A binder for this site on a nitroreductase family deazaflavin-dependent oxidoreductase had to cope with mixed chemistry: an exposed strand with backbone groups to satisfy, aromatic side chains to cover, and charges of both signs close by. The binder was a nanobody, and both chains are numbered sequentially as shown. Structures and outcomes alike were computed, not measured, with each swap's effect inferred from the predicted interface.

Target sequence: MGQSQRDMRAALQRRSEIEITVKGRNSGRSYSYPVWFVLEGEALYLLPVRGTETGWYKNLRQAPTLQVRAGQQALTANVRLIEDQSRVAAIAERFREKYGASQIQTYYPLINVAVEVPLTGRPG

Starting nanobody: DVQLVESGGGVVQPGGSLRLSCVASGYGVGAFDVGWYRQAPGKEREKVAHININGGTKYADSAKGRFTISRDESKNTVYLQMNSLRPEDTAAYYCRAELFMSGRDYWGQGTLVTVSS

Predicted structure:
């Protein structure tokens, strides 16, 4: 377990919001998005706010790489797209525990996919 | 950082159409609630159309049935389609983007629309 992974984990534990950067599938340009997340084990989990219709999720289907930034810590990882509904439901419950059921109902009108970002990605 | 650049304004006759564009940089346009505002000389700035991060839209009464706001995430752009234009639509048009979860907002510099015969 490298120092950069421990530093990233510490930064994530102190935060409710992080920034992801994803390459656009049509333009080739990268765009950043503030997102909520849950940290579990050796990975963090994201819920796209419009599920599979979310632009950055569609970009990940084309190229499943993203950068996470939490304060001064950054990590680039290959992600796993989670479409198994029992796993998605479990992740959504973790979001409700962290952010409150009312907030999740308000901001996530469609929850049909999740994204797993392993913390073992390369720093930067 | 985040910049919003409006375009598509110009001079058009009554009854004509224009499409305004608001191109975002830095952040993906899907990270914002976006509104179009207008300000005519001597008038207060007013919101004419709005699109939420989850896709919902709202329109001012003066714009309903004539204006359509839309978002194309692949071009990182929000549009305002303006049809059946009237002289009272003459104004500087601004896009405003409000970043999800942070409360920070950004304004473009505006694009001028003139409707005259």
């Amino acid at each position: 377990m490298g120092q950069s992974q421990r530093d990233m984990r510490a930064a994530l534990q102190r935060r409710s919001e992080i920034e992801i950067t994803v390459k656009g599938r049509n333009s080739g340009r990268s765009y950043s998005y503030p997102v909520w997340f849950v940290l579990e084990g050796e990975a963090l989990y994201l819920l796209p706010v419009r599920g599979t219709e979310t632009g950055w999720y569609k970009n990940l289907r084309q190229a499943p790489t993203l950068q996470v930034r939490a304060g001064q810590q950054a990590l680039t990882a290959n992600v796993r797209l989670i479409e198994d509904q029992s796993r998605v439901a479990a992740i959504a419950e973790r979001f409700r525990e962290k952010y409150g059921a009312s907030q999740i109902q308000t901001y996530y009108p469609l929850i049909n996919v999740a994204v797993e970002v392993p913390l073992t990605g390369r720093p930067g | 950082d985040v910049q919003l650049v409006e375009s598509g304004g110009g001079v058009v006759q009554p009854g004509g159409s224009l499409r305004l564009s608001c191109v975002a940089s830095g952040y993906g346009v899907g990270a914002f609630d976006v509104g179009w505002y207008r300000q005519a000389p001597g008038k207060e700035r007013e919101k004419v159309a709005h699109i939420n991060i989850n896709g919902g839209t709202k329109y001012a009464d003066s714009a309903k049935g004539r204006f359509t706001i839309s978002r194309d995430e692949s071009k990182n752009t929000v549009y305002l389609q303006m049809n059946s234009l009237r002289p009272e639509d003459t104004a500087a048009y601004y896009c405003r983007a409000e970043l999800f979860m942070s409360g920070r907002d950004y304004w473009g510099q505006g694009t001028l629309v003139t409707v005259s015969s």

In the starting model, CDR1 lay along the target's strand around S32, CDR2 reached toward target V49, R50 and P109, and CDR3 met target P34, W36 and Y107. Each mutant was built on the best design so far, the parent.

For I53V, in CDR2, the predicted call was worse. Isoleucine had rested against target V49 while its backbone hydrogen-bonded to target R50. Valine kept the hydrogen bond but lost the packing, probably because it is a carbon shorter.

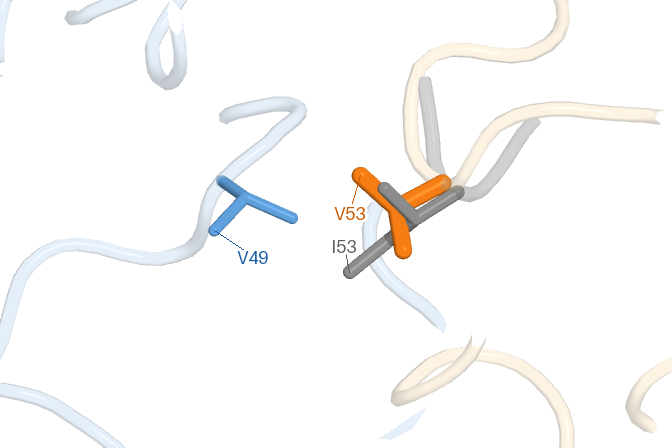
I53V beside target V49, with the old side chain in gray, the new one in orange and the target in blue. The close-ups each come from a single predicted structure, whose polar contacts are dashed; the text follows the consensus of the predictions, so the two can differ.

In the L99R mutant, in CDR3, modelled binding was weaker than in the parent. Leucine had leaned on target P34. Arginine still did, and added a salt bridge to target E17. An exposed ion pair often earns little, and this one apparently did not compensate for giving up a compact hydrophobic side chain.

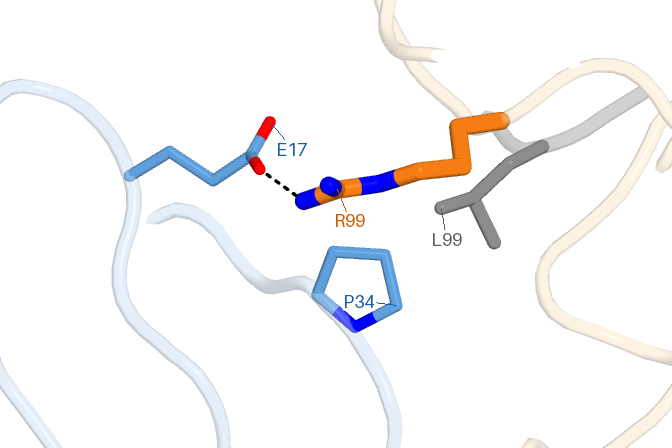
L99R with target E17 and P34.

The CDR2 swap N54D was predicted to hurt binding. Asparagine had lain against target P109, whereas aspartate left it and only grazed target R50. Binder F100 gained contact with target V49, but the new charge had found no firm partner, which may explain the loss.

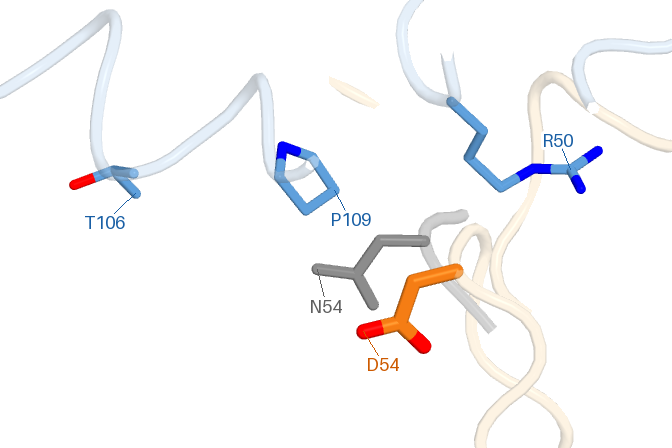
N54D among target R50, T106 and P109.

With F100W, in CDR3, predicted binding moved upward. Phenylalanine had contacted only target Y107, while tryptophan also reached target W36 and V49. The larger ring seemed to span a hydrophobic patch that phenylalanine covered only in part. This mutant became the parent.

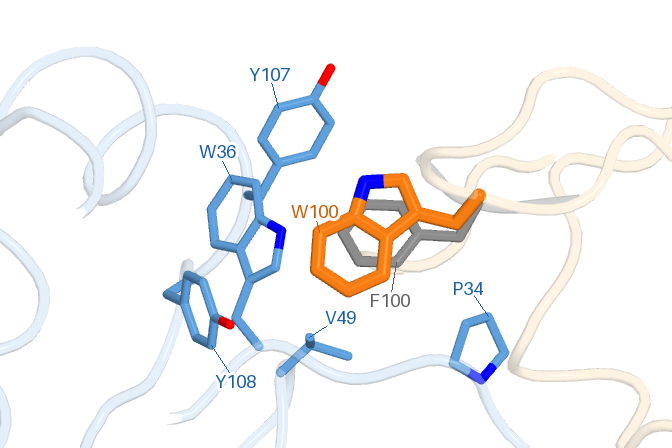
F100W amid target P34, W36, V49, Y107 and Y108.

Y27Q, in CDR1, came out far worse in the prediction. Tyrosine had hydrogen-bonded to target E19 and lain across E19, S32 and P34. With glutamine, the model could not place the nanobody reliably, so there were no new contacts to read. Glutamine can donate hydrogen bonds, but the missing ring was a likely problem.

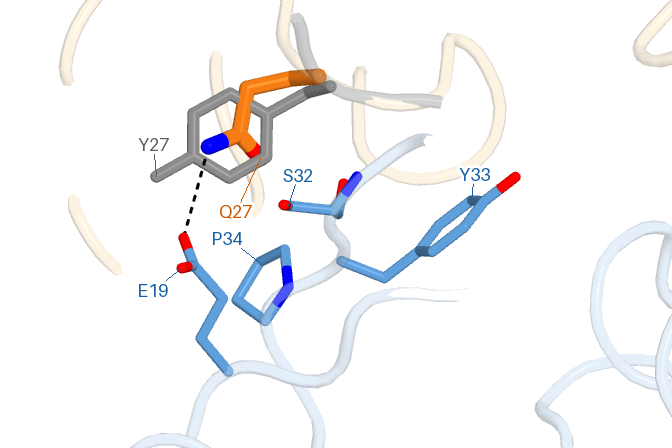
Y27Q with target E19, S32, Y33 and P34.

The A31P mutant, also in CDR1, was expected to bind far more weakly than the parent. Alanine had nestled against target Y33 and P34, and proline left the binding geometry uncertain. Proline restricts the backbone and removes an amide hydrogen, either of which could have disturbed a loop lying so close to the target.

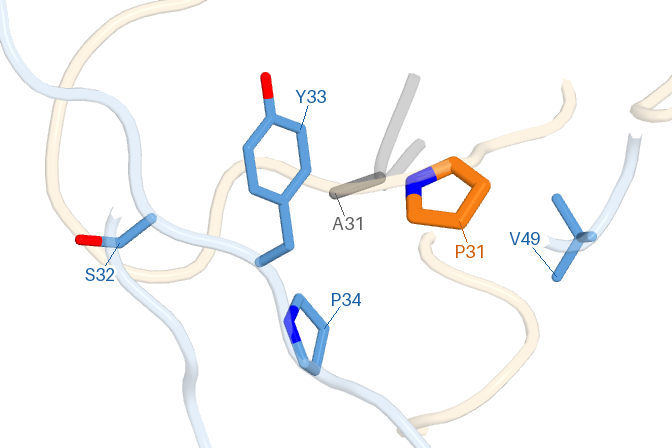
A31P near target S32, Y33, P34 and V49.

G26D, early in CDR1, helped binding in the model. Glycine had made a backbone-to-backbone hydrogen bond with target S32, and aspartate made the same bond with nothing added. The contacts did not explain the gain, though a less flexible loop is one possibility. D26 joined W100 in the parent.

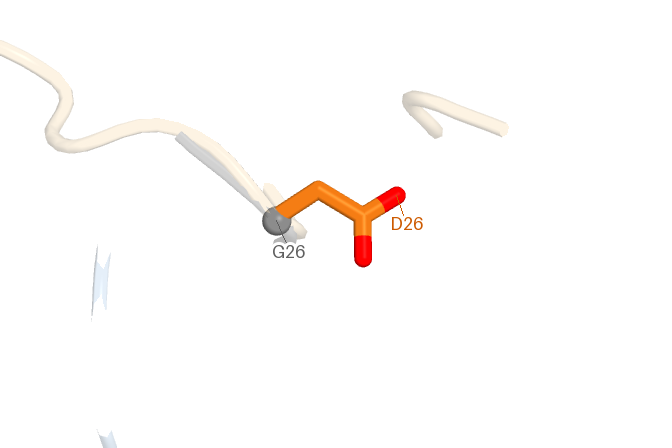
G26D, with no target residue close enough to be drawn.

For W100Y, the predicted direction was steeply downward. In this parent, tryptophan touched target P34, W36 and Y107, and tyrosine held only Y107. Binder N54 also lost a hydrogen bond to the backbone of target T106, and binder M101 lost contact with target E17. As with phenylalanine, a single ring appeared too small for the patch.

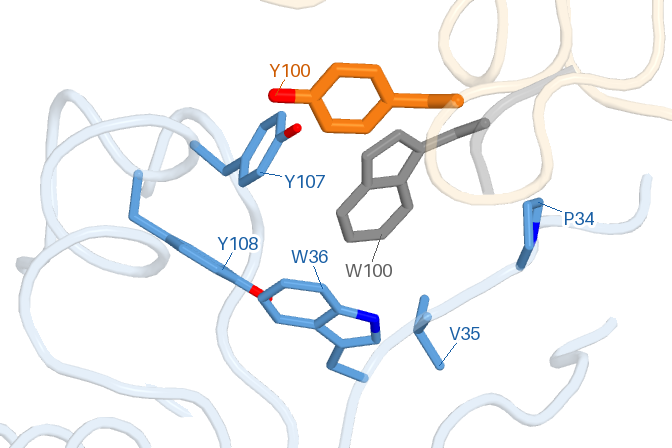
W100Y with target P34, V35, W36, Y107 and Y108.

The computed verdict on Y27L was far worse. Leucine kept contact with target S32 but gave up tyrosine's hydrogen bond to target E19 and its packing against E19 and P34. Binder L99 and W100 also came off P34, and framework E73 came off target G55. Together with the glutamine result, this suggested that neither polarity nor hydrophobicity alone could replace a ring carrying a hydroxyl.

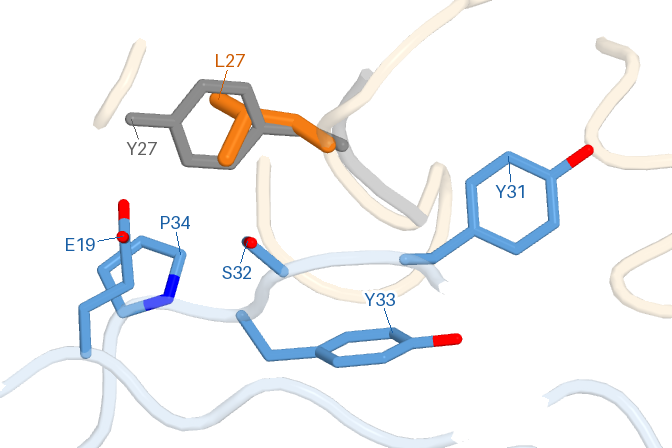
Y27L alongside target E19, S32 and P34.

In the I53K mutant, predicted binding was much weaker than in the parent. By now isoleucine only brushed target V49, R50 and Y107. Lysine settled against Y107, and binder N54 lost its hydrogen bond to target T106. A positive charge near target R50 may have been unwelcome and, given the valine result, isoleucine's shape probably mattered too.

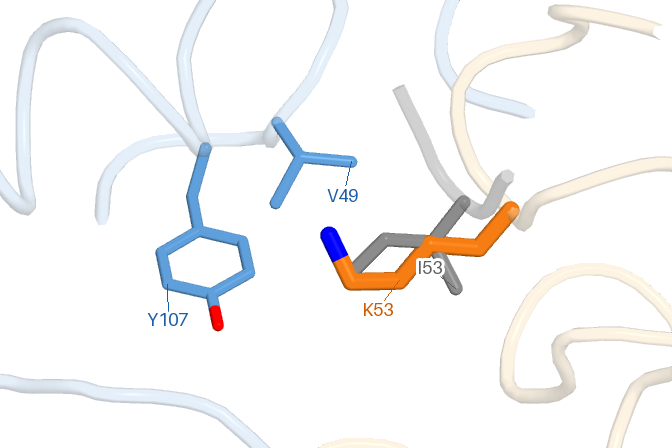
I53K with target V49 and Y107.

A31F did severe harm to computed binding. Where alanine had fitted against target Y33 and P34, phenylalanine yielded no dependable model of the complex. Taken with proline, this pointed to a tight spot suited to a small side chain on an ordinary backbone.

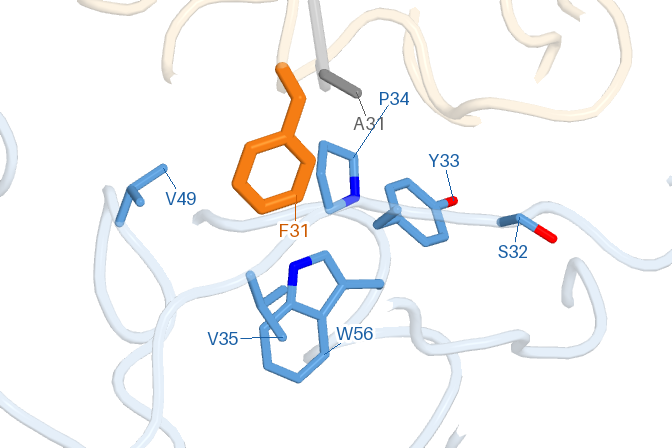
A31F among target Y33, P34, V35, V49 and W56.

L99F sent predicted binding sharply downward. Phenylalanine touched target P34 just as leucine had, but binder W100 lost its own contact with P34, and binder E73 lost both its packing and its hydrogen bond at target G55. The ring may have crowded its neighbor. Like arginine, it showed that merely touching P34 was not enough.

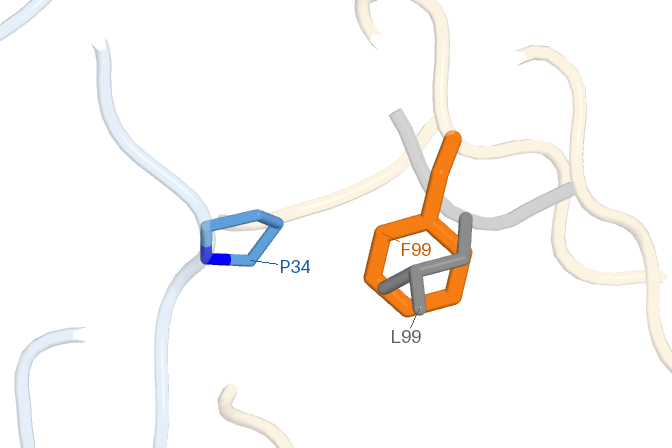
L99F next to target P34.

For M101P, in CDR3, the predicted call was about the same as the parent. Proline retained methionine's contacts with target E17 and W36 and added P34. Meanwhile binder A31 came off P34, binder N54 lost its bond to target T106, and binder E73 left target G55. Gains and losses may have cancelled, and methionine stayed.

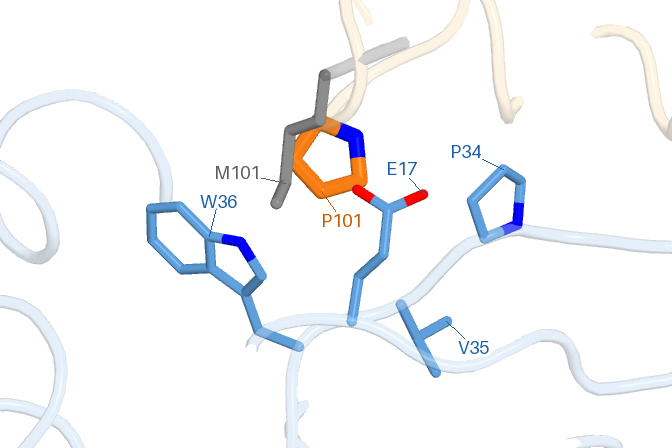
M101P with target E17, P34, V35 and W36.

In the G30E mutant, in CDR1, the modelled association was stronger than in the parent. Glycine had made no lasting contact. Glutamate formed a salt bridge with target R50 and a hydrogen bond to the backbone of target G55. Binder E73 gave up its own hydrogen bond to G55 and paired with target R25. An idle position had apparently supplied an acid where the target could use one, and E30 was carried forward.

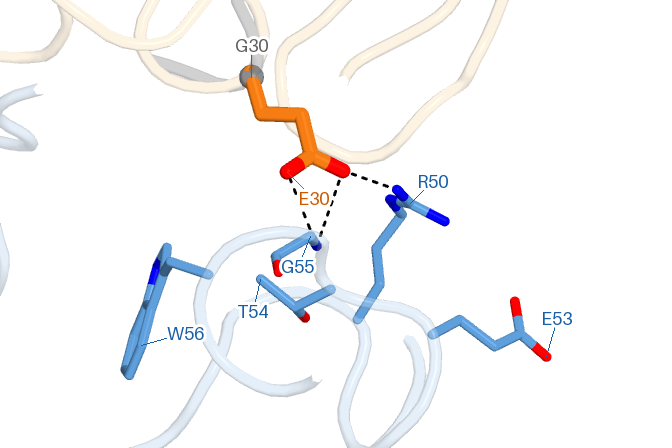
G30E near target R50, E53, T54, G55 and W56.

G28V, in CDR1, was predicted to hurt binding badly. Glycine had hydrogen-bonded, backbone to backbone, with target S32. With valine, no trustworthy arrangement of the two chains emerged. A side chain may have been hard to accommodate where the backbones ran so close together.

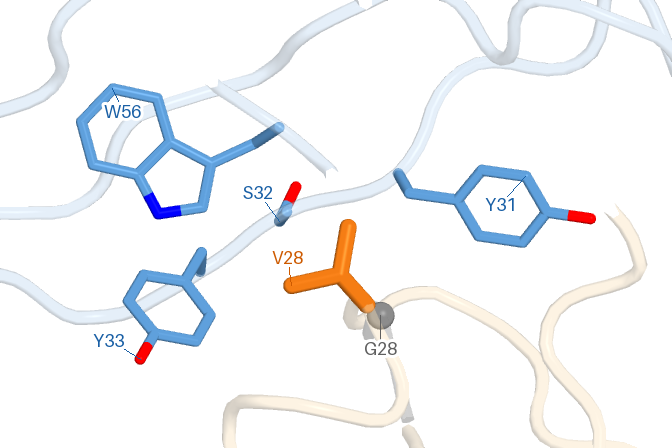
G28V with target Y31, S32, Y33 and W56.

With G28F, the computed direction was downward, though less steeply. Phenylalanine preserved the bond to target S32 and added packing against target V22, Y31, S32, Y33 and W56. Binder E73 gained a salt bridge to target K58, binder W100 traded target V35 for Y33, and binder M101 picked up V35. The extra contact perhaps repaid part of the cost of replacing glycine.

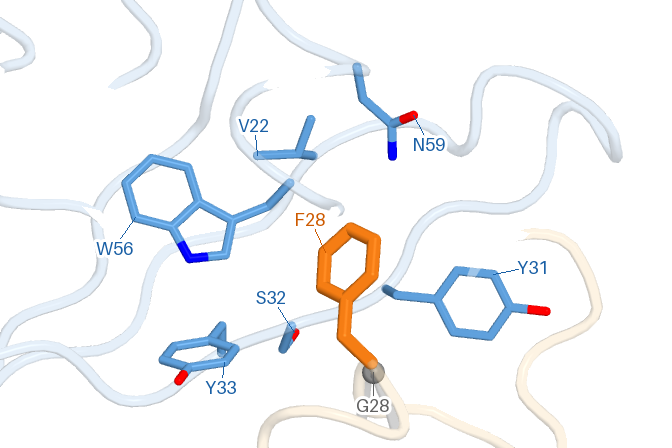
G28F among target V22, Y31, S32, Y33 and W56.

G28S was judged far worse by the model. Serine also kept the bond to target S32 and touched target Y33, but binder N54 lost its bond to target T106 and binder W100 came off target V35. Since little serine fared worse than phenylalanine, bulk alone was not the explanation. More likely the loop relied on a backbone conformation that glycine adopts most easily.

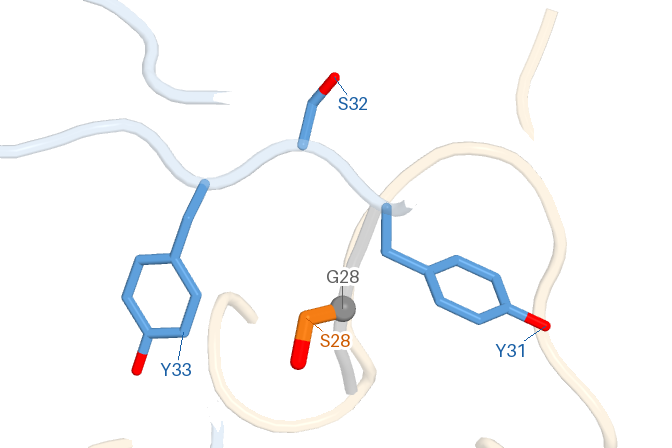
G28S with target Y31, S32 and Y33.

The W100I mutant was predicted to bind far more weakly than the parent. Tryptophan had covered target P34, V35, W36 and Y107, and isoleucine reached only Y107. Binder E30 replaced binder A31 against target Y33, binder E73 switched from target R25 to R50, and binder N54 lost its bond to target T106. Like the smaller aromatics, isoleucine seemed to lack the necessary breadth.

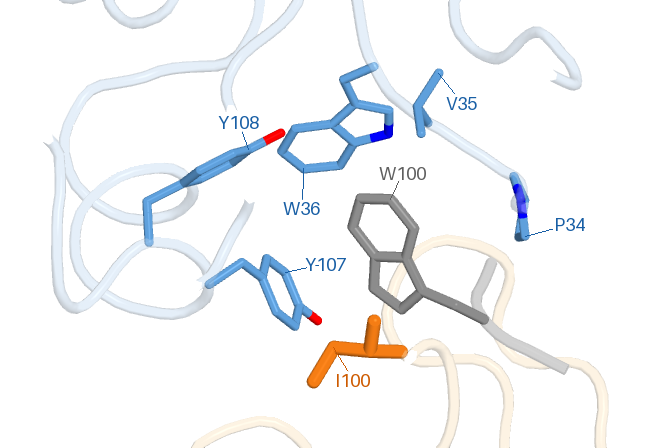
W100I with target P34, V35, W36, Y107 and Y108.

The best design overall carried F100W, G26D and G30E. It was predicted to bind far better than the starting nanobody, with a confidently modelled interface.

Final nanobody: DVQLVESGGGVVQPGGSLRLSCVASDYGVEAFDVGWYRQAPGKEREKVAHININGGTKYADSAKGRFTISRDESKNTVYLQMNSLRPEDTAAYYCRAELWMSGRDYWGQGTLVTVSS

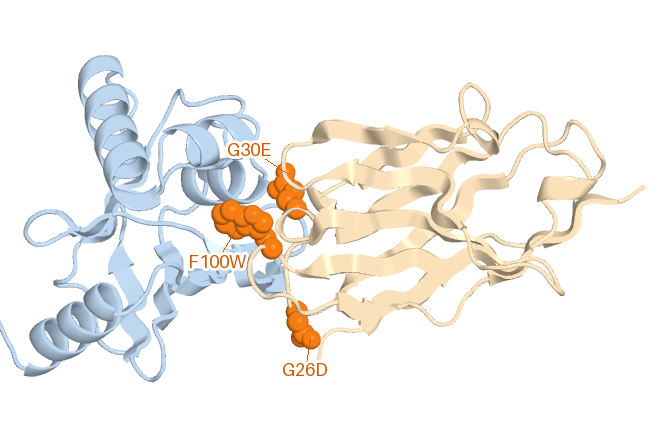
The whole final complex, with the target in pale blue, the binder in pale orange and the side chains that differ from the start as orange spheres.

The predictions favored a binder whose CDR1 pairs with target S32 through the backbone of positions 26 and 28, with glycine at 28 and, for unclear reasons, aspartate at 26. They favored tyrosine at binder 27 to bond with target E19 and cover P34, alanine at 31 against target Y33 and P34, and glutamate at 30 to engage target R50 and G55. In CDR3, they preferred the broad ring of tryptophan at 100 across target P34, V35, W36 and Y107, flanked by leucine at 99 and either methionine or proline at 101. In CDR2, isoleucine at 53 and neutral asparagine at 54, by target T106 and P109, outdid the alternatives tried.

By the same predictions, the things to avoid were a side chain at binder 28, bulk or proline at 31, loss of the tyrosine at 27, a smaller residue at 100, and the charges tried at 53, 54 and 99. Additional contacts, even a salt bridge, did not by themselves make a design better.